Sequence variants of a nanobody against a DUF2630 domain-containing protein from *Ancylobacter*

The target was a DUF2630 domain-containing protein from *Ancylobacter*; the chain used may be one domain of it. The binder was a nanobody of 113 residues. Both the structures and the outcomes below came from computational prediction, and no assay was run. Residues are numbered sequentially along each chain, so binder numbers do not follow an antibody scheme. Some numbers occur in both chains, notably R57.

Target sequence: MPKDRTMTDNPNLTDLLSELEAALEDHSYALHTARRPSLTLEDRLAIVRASRETWQRLVVARRALDEAVGVVC

Starting design: DVQLQASGGGSVQAGGSLRLSCVASQNISDFSILGWYRQVPGSQRERVALIVGSVGRYAGSVEGRFTISRDNAKNSIYLQMNNLKPEDSAVYYCRAANTGPYWGQGTQVTVSS

Predicted structure:
């Protein structure tokens, strides 16, 4: 059951935007490290994992914000 | 629950060095991004250095002076801070992240001119 769907019960929008910004920063960092021209296989795998995990965090943050403002996609 | 314990802060004269340590309660190989942030009262917490695998990246203001490293066997990350300046004074926080972030408690660094 989706609790707290009223505007008065939603999480603080400032906190949700801050989480989205933090998730975006982490994802951007992961992608930027992938641009080094001489990465070992181990570093390439670590970067791929970082990219996937930061993308997951970004998706969750985006969805939480959408739900708080009443946007259903 | 992930716990991070930061230590190694203190007071030092400009030009000096400090080494910060951060010990995690679980294998640091479980986290895709490890790093150090710092904060001065009244300001936003800022990124100092991050590491993915063996690849470190640094804020421009600390490039060439600070080195981030990791020791998976000791579940630890480190920040070697050389040629410290008064503007490096801040509370330093370690951070470990996978799908969500975990923060350590801060350790104070004070650099006197």
């Amino acid at each position: 059951m989706p609790k707290d769907r009223t505007m008065t019960d939603n999480p603080n929008l400032t906190d949700l935007l801050s989480e989205l910004e933090a998730a975006l920063e982490d994802h951007s960092y992961a992608l930027h490290t992938a641009r080094r021209p001489s990465l070992t296989l181990e570093d390439r795998l670590a970067i791929v994992r970082a990219s996937r995990e930061t993308w997951q965090r970004l998706v969750v943050a985006r969805r939480a914000l959408d739900e708080a403002v009443g946007v259903v996609c | 629950d992930v716990q991070l314990q930061a230590s190694g802060g203190g007071s030092v004269q400009a030009g000096g060095s400090l080494r910060l340590s951060c010990v995690a309660s679980q294998n640091i190989s479980d986290f895709s991004i490890l790093g150090w942030y710092r904060q001065v009262p009244g300001s936003q917490r800022e990124r100092v250095a991050l590491i993915v695998g063996s690849v470190g990246r640094y804020a421009g203001s600390v490039e060439g002076r600070f080195t981030i490293s990791r020791d998976n066997a000791k579940n630890s990350i480190y920040l070697q801070m050389n040629n410290l300046k008064p503007e490096d004074s801040a509370v330093y926080y370690c951070r470990a992240a996978n799908t969500g972030p975990y923060w350590g408690q801060g350790t104070q660094v004070t650099v006197s001119s």

In its predicted pose, the starting nanobody lay across helical residues of the target and a short loop, R36 to L39. CDR2 made the broadest contact. Binder V52 sat against target Y29, A46 and I47, S54 hydrogen-bonded to target D43, V55 rested on target T33, R36 and D43, and R57 lay over target Y29 and H32. In CDR1, binder S32 hydrogen-bonded to target E53, while I33 packed against target D26. In CDR3, binder R95 formed a salt bridge with target D26, T99 touched target E53, and P101 touched target R57. Framework residue R47 of the binder paired with target E25. This design was the first reference. Each variant was compared with the reference of the moment, which changed only when a variant was predicted to be better.

1. The first variant carried the swap S54T in CDR2 of the binder. It was predicted to be neutral, and the reference stayed as it was. S54 had hydrogen-bonded to target D43 through both its backbone and its side chain. T54 kept both bonds and added a little packing against D43. Threonine has the same hydroxyl group as serine plus one methyl, which probably explains why so little changed.

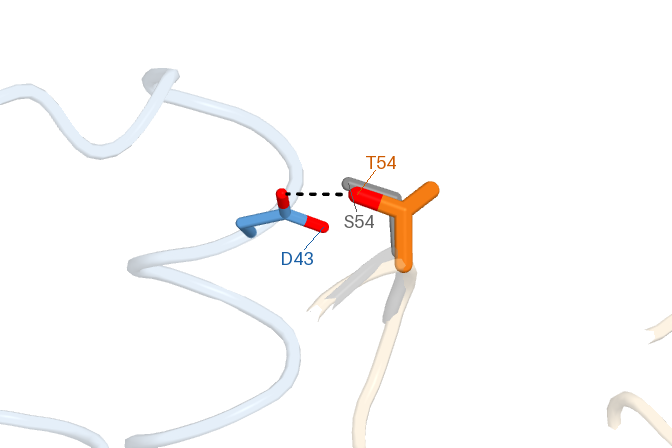
Close-up of S54T with target D43, showing the old side chain in gray, the new one in orange and the target in blue. In every panel, a dashed line is a polar contact in that particular model; the text counts only contacts that most of the models share.

2. The next variant joined two CDR2 swaps, G53H + R57E. It underperformed the reference in silico and was not carried forward. G53 had made only slight contact with target D43 and A46, and H53 packed on A46. At position 57, the arginine's contacts with target Y29 and H32, including a backbone hydrogen bond to Y29, gave way to a salt bridge with target R36 and a hydrogen bond to target T33. Elsewhere, binder S29 lost its backbone hydrogen bond to target R49. The new charge pair apparently did not make up for what was lost, but the two swaps were not separated, so neither can be blamed.

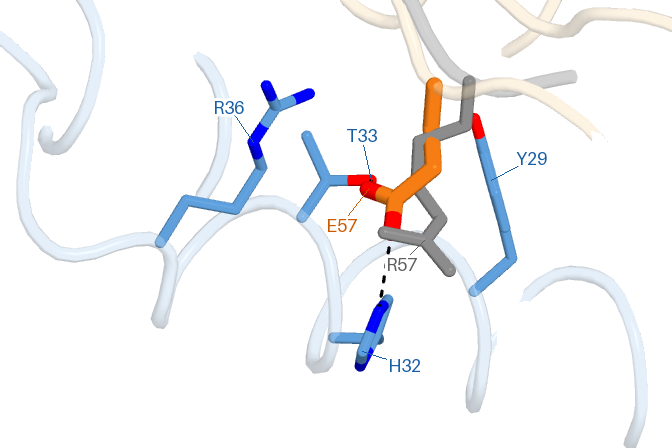
Close-up of R57E, with target residues Y29, H32, T33 and R36.

3. Here the swap was G56M, also in CDR2. The predicted effect was strongly negative, and the reference was retained. G56 had only brushed target Y29, and the model gave no dependable placement for M56, so its contacts cannot be read. Glycine has no side chain, and one possible reason is that the long methionine had no ready space there.

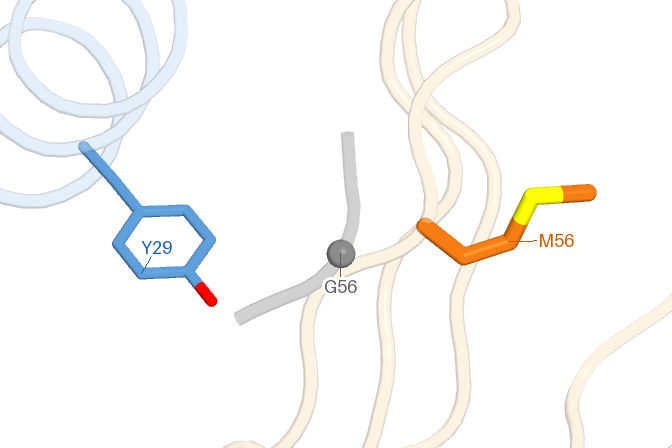
Close-up of G56M beside target Y29.

4. Position 54 was changed again, this time by the swap S54Y. The calculation disfavored it, and the reference did not change. S54 had held target D43 with two hydrogen bonds, while Y54 could not be placed reliably. Tyrosine also carries a hydroxyl, but on a large aromatic ring, and that added bulk may not have suited a spot filled by a small side chain.

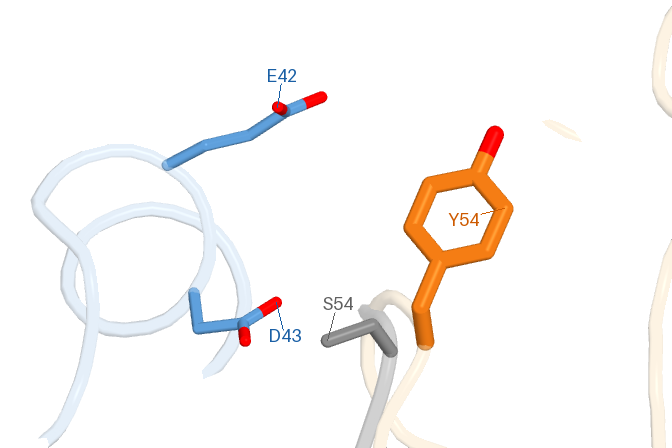
Close-up of S54Y near target E42 and D43, with the variant laid onto the earlier design's pose.

5. In CDR1, the swap was S32N. It was predicted to be highly deleterious and was left out of the reference. S32 had rested on target A50 and hydrogen-bonded to target E53. The asparagine had no trustworthy pose, so the contacts do not show what went wrong. Asparagine is polar too, which suggests that polarity alone was not enough at this position.

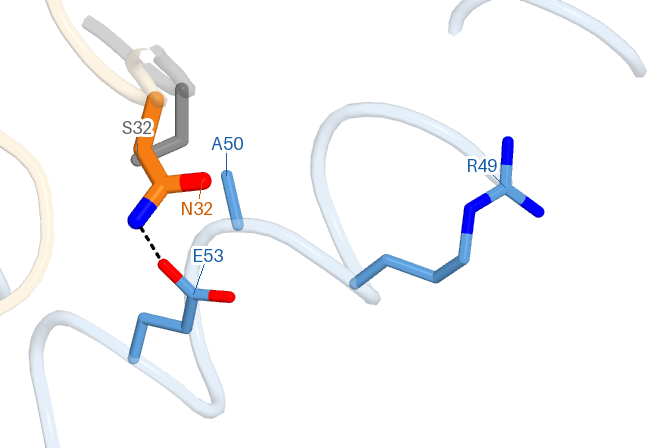
Close-up of S32N with target residues R49, A50 and E53.

6. The neighboring CDR1 residue was then altered by the swap F31W. This variant fell far below the reference in silico, and F31 was kept. F31 had made only marginal contact with target R49, and W31 was not placed with confidence. Both residues are aromatic, but tryptophan is larger. Its size may have been the difficulty, though the contacts do not establish this.

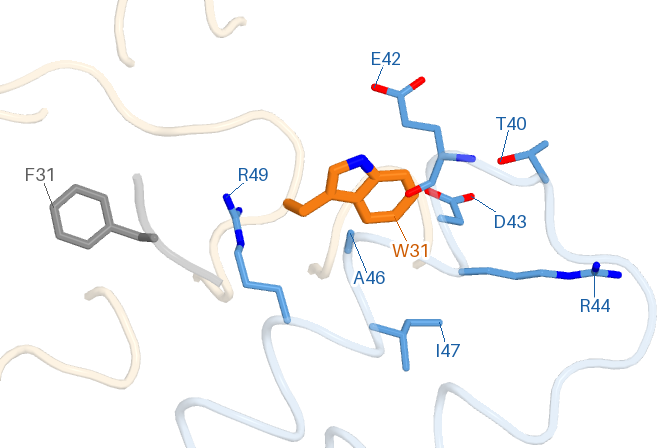
Close-up of F31W with target residues T40, E42, D43, R44, A46, I47 and R49, the variant laid onto the earlier design's pose.

7. The swap S54D placed an acid at the CDR2 position facing target D43. The predicted effect was negative and large, so the serine remained. S54 had bonded to D43 through backbone and side chain, and D54 had no reliable pose. Two acidic side chains would be expected to repel each other, which is a likely reason for the result.

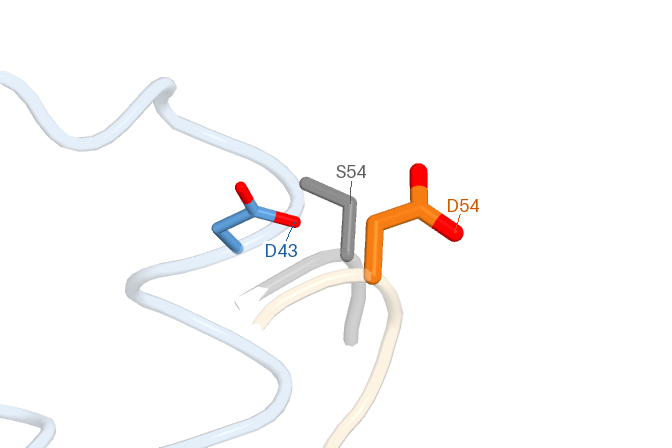
Close-up of S54D and target D43.

8. The swap V52I lengthened a hydrophobic side chain in the middle of CDR2. It outperformed the reference in silico and was carried forward, so the reference now had I52. V52 had packed against target Y29, A46 and I47. I52 kept all three and also reached target A30, T33 and A50. Isoleucine has one more carbon than valine, and the extra length probably filled this largely nonpolar patch better.

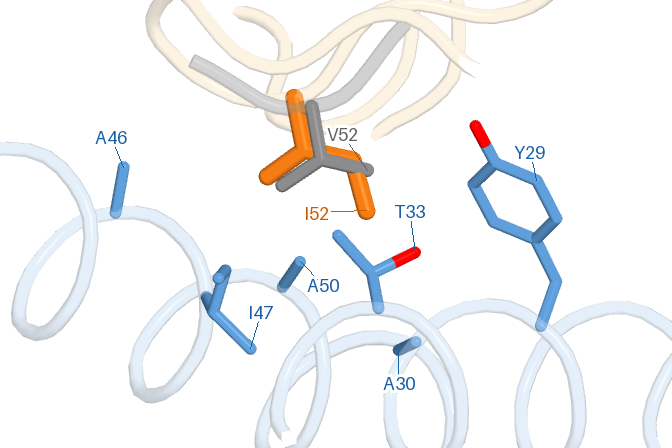
Close-up of V52I with target residues Y29, A30, T33, A46, I47 and A50.

9. With I52 in place, the swap V55K was made in CDR2. It was disfavored by the calculation, and V55 stayed in the reference. V55 had rested on target T33, R36 and D43. K55 held T33 and D43, added L39, and hydrogen-bonded through its side chain to the backbone of target P37 and S38, but it lost its packing on R36. Binder R57 also lost its contact with target T33. The new bonds alone would not suggest a poorer result; crowding of positive charge among K55, binder R57 and target R36 is one possible cause.

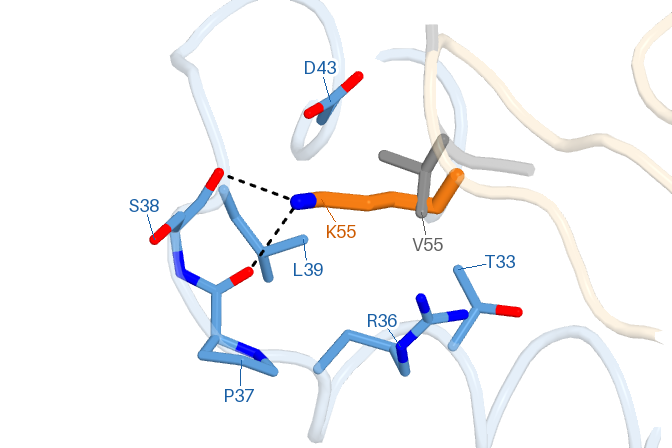
Close-up of V55K with target residues T33, R36, P37, S38, L39 and D43.

10. The CDR3 swap T99H came next. It was predicted to be strongly deleterious, and the reference kept its threonine. T99 had packed against target E53 and Q56, whereas H99 had no confident placement. Histidine is larger than threonine and has a ring, so a poor fit in size is plausible, but no contacts were available to confirm it.

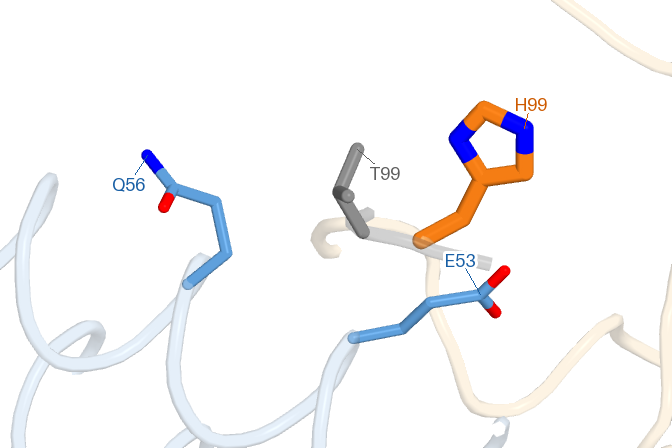
Close-up of T99H near target E53 and Q56, with the variant laid onto the earlier design's pose.

11. Near the end of CDR3, the swap P101R replaced a rigid nonpolar residue with a long basic one. The predicted effect was positive, and the reference now carried both I52 and R101. P101 had touched only target R57. R101 still lay against that residue and also packed on target A22 and formed a salt bridge with target E19. Pairing with the acid probably outweighed the cost of placing one positive charge near another, that of target R57.

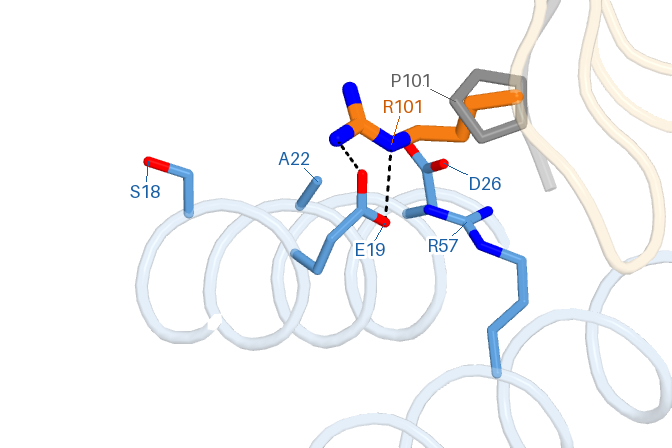
Close-up of P101R with target residues S18, E19, A22, D26 and R57.

12. The swap R57H was made on its own in CDR2 of the binder. The calculation found it neutral, and R57 was retained. The arginine had packed against target Y29, H32 and T33. H57 kept Y29 and T33 and gained a hydrogen bond to T33, but lost H32. Nearby, binder I52 lost contact with target A46, and V55 with target D43. These gains and losses may roughly have cancelled.

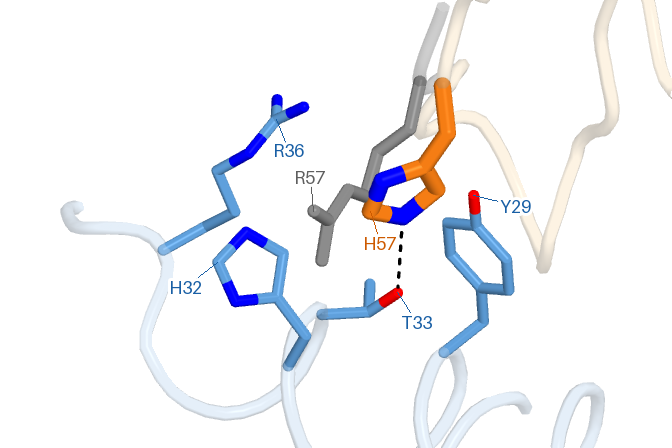
Close-up of R57H with target residues Y29, H32, T33 and R36.

13. In CDR3, the swap was G100R. Its predicted standing was level with the reference, which did not change. G100 had barely met target R57, and R100 did no more. An added positive charge beside a basic target residue offers no obvious attraction, in keeping with the flat result.

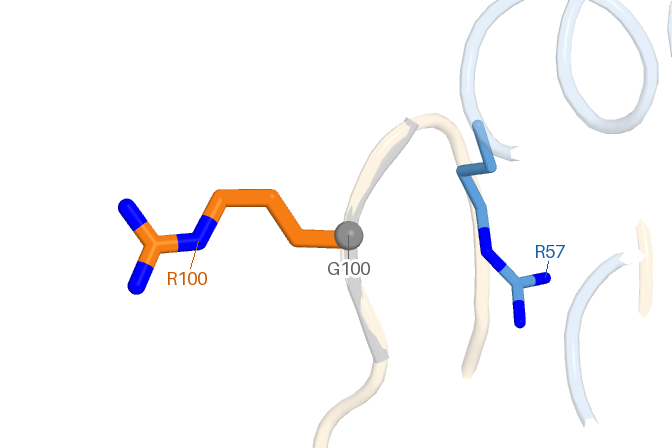
Close-up of G100R and target R57.

14. This variant combined S32Y in CDR1 with S54N in CDR2. It underperformed the reference by a wide margin in silico, and both serines were kept. Y32 packed against target A50 and E53 but lost the hydrogen bond to E53 and the contact with target R49. N54 had no steady contact with the target, so both bonds to D43 were gone. Binder S29 and D30 each lost a backbone hydrogen bond to target R49. Lost polar contacts probably contributed, but the share of each swap is unknown.

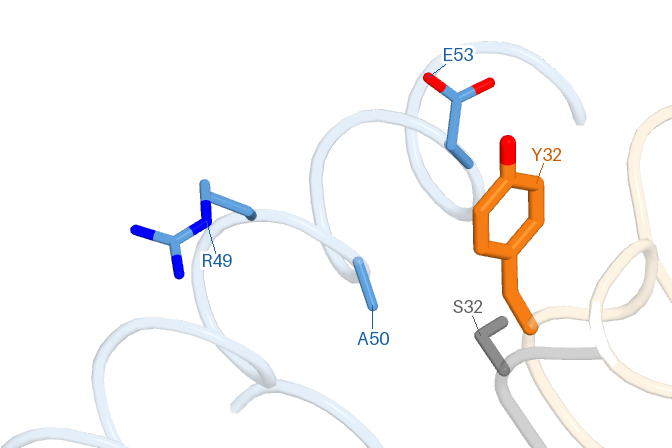
Close-up of S32Y with target residues R49, A50 and E53.

15. The swap I33V shortened a hydrophobic CDR1 residue by one carbon. It was strongly disfavored by the calculation, and I33 remained. I33 had packed against target D26 and A50, while V33 only grazed A50 and T54. A new backbone hydrogen bond from binder N98 to target R57 did not offset this. The shorter side chain probably filled the space less well.

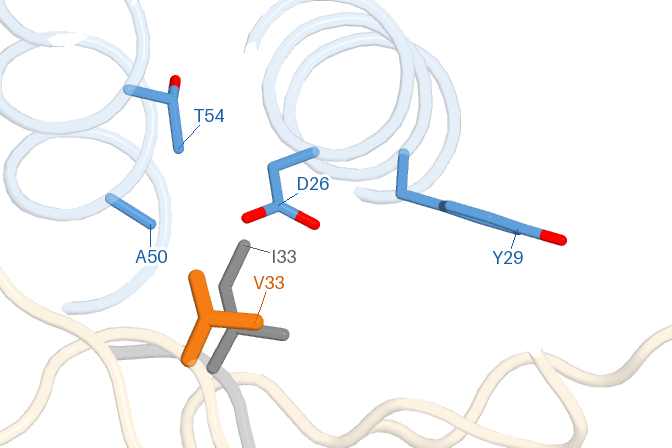
Close-up of I33V with target residues D26, Y29, A50 and T54.

16. Two CDR2 swaps, V55K + R57H, were made together. The pair was predicted to be beneficial and entered the reference, alongside I52 and R101. K55 packed against target T33, R36 and L39 and hydrogen-bonded through its side chain to the backbone of P37 and S38. H57 kept the arginine's contacts with target Y29, H32 and T33 and added a hydrogen bond to T33. R57H alone had been neutral on this same reference, so the gain depended on K55 being present with it. Histidine usually carries less positive charge than arginine, which may have made the lysine easier to accommodate.

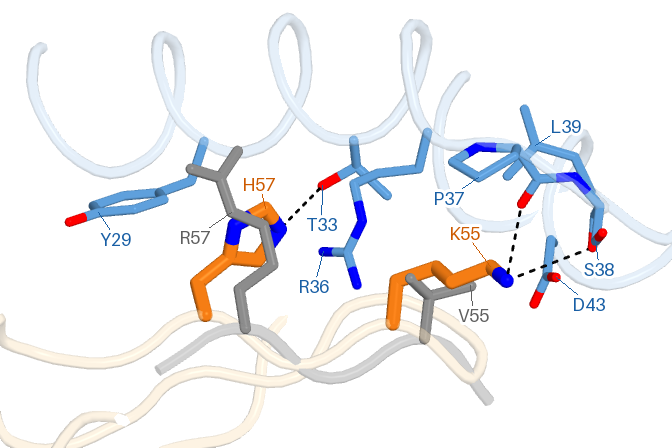
Close-up of V55K + R57H with target residues Y29, T33, R36, P37, S38, L39 and D43.

17. The next pair was S54G in CDR2 with R101Y in CDR3. Its predicted effect was negative and large, and neither swap was kept. S54 had hydrogen-bonded to target D43, and R101 had formed a salt bridge with target E19. Neither new residue had a reliable pose. Glycine lacks the hydroxyl and tyrosine lacks the positive charge, so both anchors may have suffered, but the variant does not show which loss mattered more.

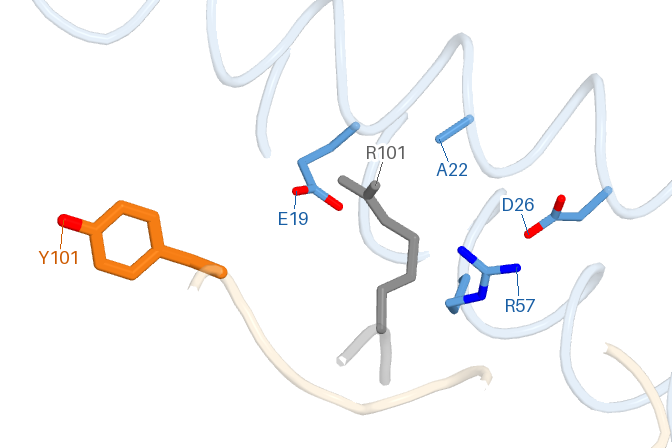
Close-up of R101Y with target residues E19, A22, D26 and R57, the variant laid onto the earlier design's pose.

18. The last variant made the swap I52V, restoring the starting residue at that CDR2 position. It was predicted to be far worse than the reference, and I52 stayed. The isoleucine had packed against target Y29, A30, T33, A46 and I47, and V52 kept only I47. Losing one carbon probably left this nonpolar contact underfilled.

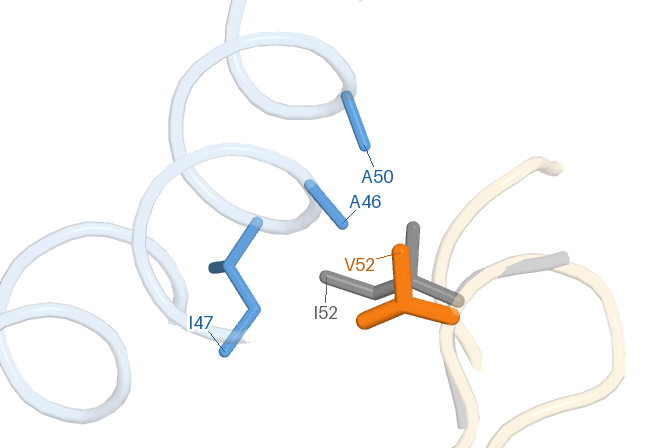
Close-up of I52V with target residues A46, I47 and A50, the old binder laid onto the new pose.

The overall best design was therefore the starting nanobody with V52I, V55K, R57H and P101R. It was predicted to be far better than the starting design, and its modelled interface was confident.

Final design: DVQLQASGGGSVQAGGSLRLSCVASQNISDFSILGWYRQVPGSQRERVALIIGSKGHYAGSVEGRFTISRDNAKNSIYLQMNNLKPEDSAVYYCRAANTGRYWGQGTQVTVSS

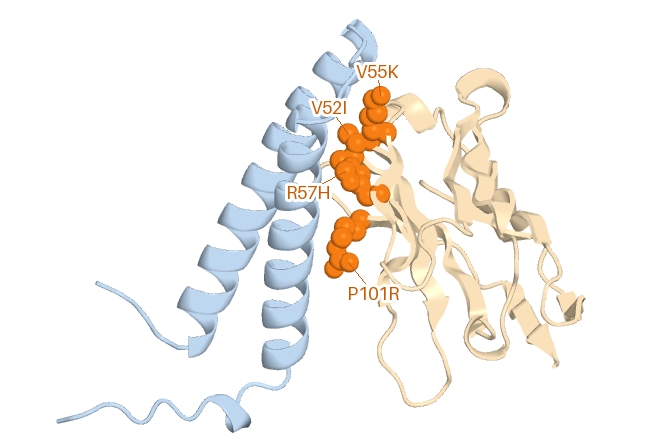
The whole final complex, with the target in pale blue, the binder in pale orange and the side chains that differ from the start as orange spheres.

What the predictions favored against this target was a close nonpolar fit surrounded by well-placed polar and charged contacts. At the center, binder position 52 called for isoleucine over valine, a preference seen in both directions, to cover target Y29, A30, T33, A46 and I47. Position 33 likewise favored isoleucine over valine, against target D26 and A50.

Around that center, position 54 favored a small hydroxyl side chain facing target D43. Serine and threonine were equivalent, tyrosine was worse and aspartate much worse; asparagine and glycine appeared only in poor pairs, so their own effects remain open. Serine was the best residue tried at position 32, where it bonded to target E53. Asparagine was much worse, and tyrosine was tried only in a poor pair.

Charge needed attention to its neighbors. Arginine at position 101 was favored over proline, probably for its salt bridge with target E19. Lysine at position 55, reaching the backbone of target P37 and S38, was favored with histidine at position 57 but not beside arginine, although the reference had also gained R101 between those two tests. In the final model, binder R47 and R95 paired with target E25 and D26; neither was varied.

The predictions advised against an acid facing target D43, and against the larger residues tried at tight positions: methionine at 56, tryptophan at 31 and histidine at 99. Arginine at position 100 brought no predicted benefit.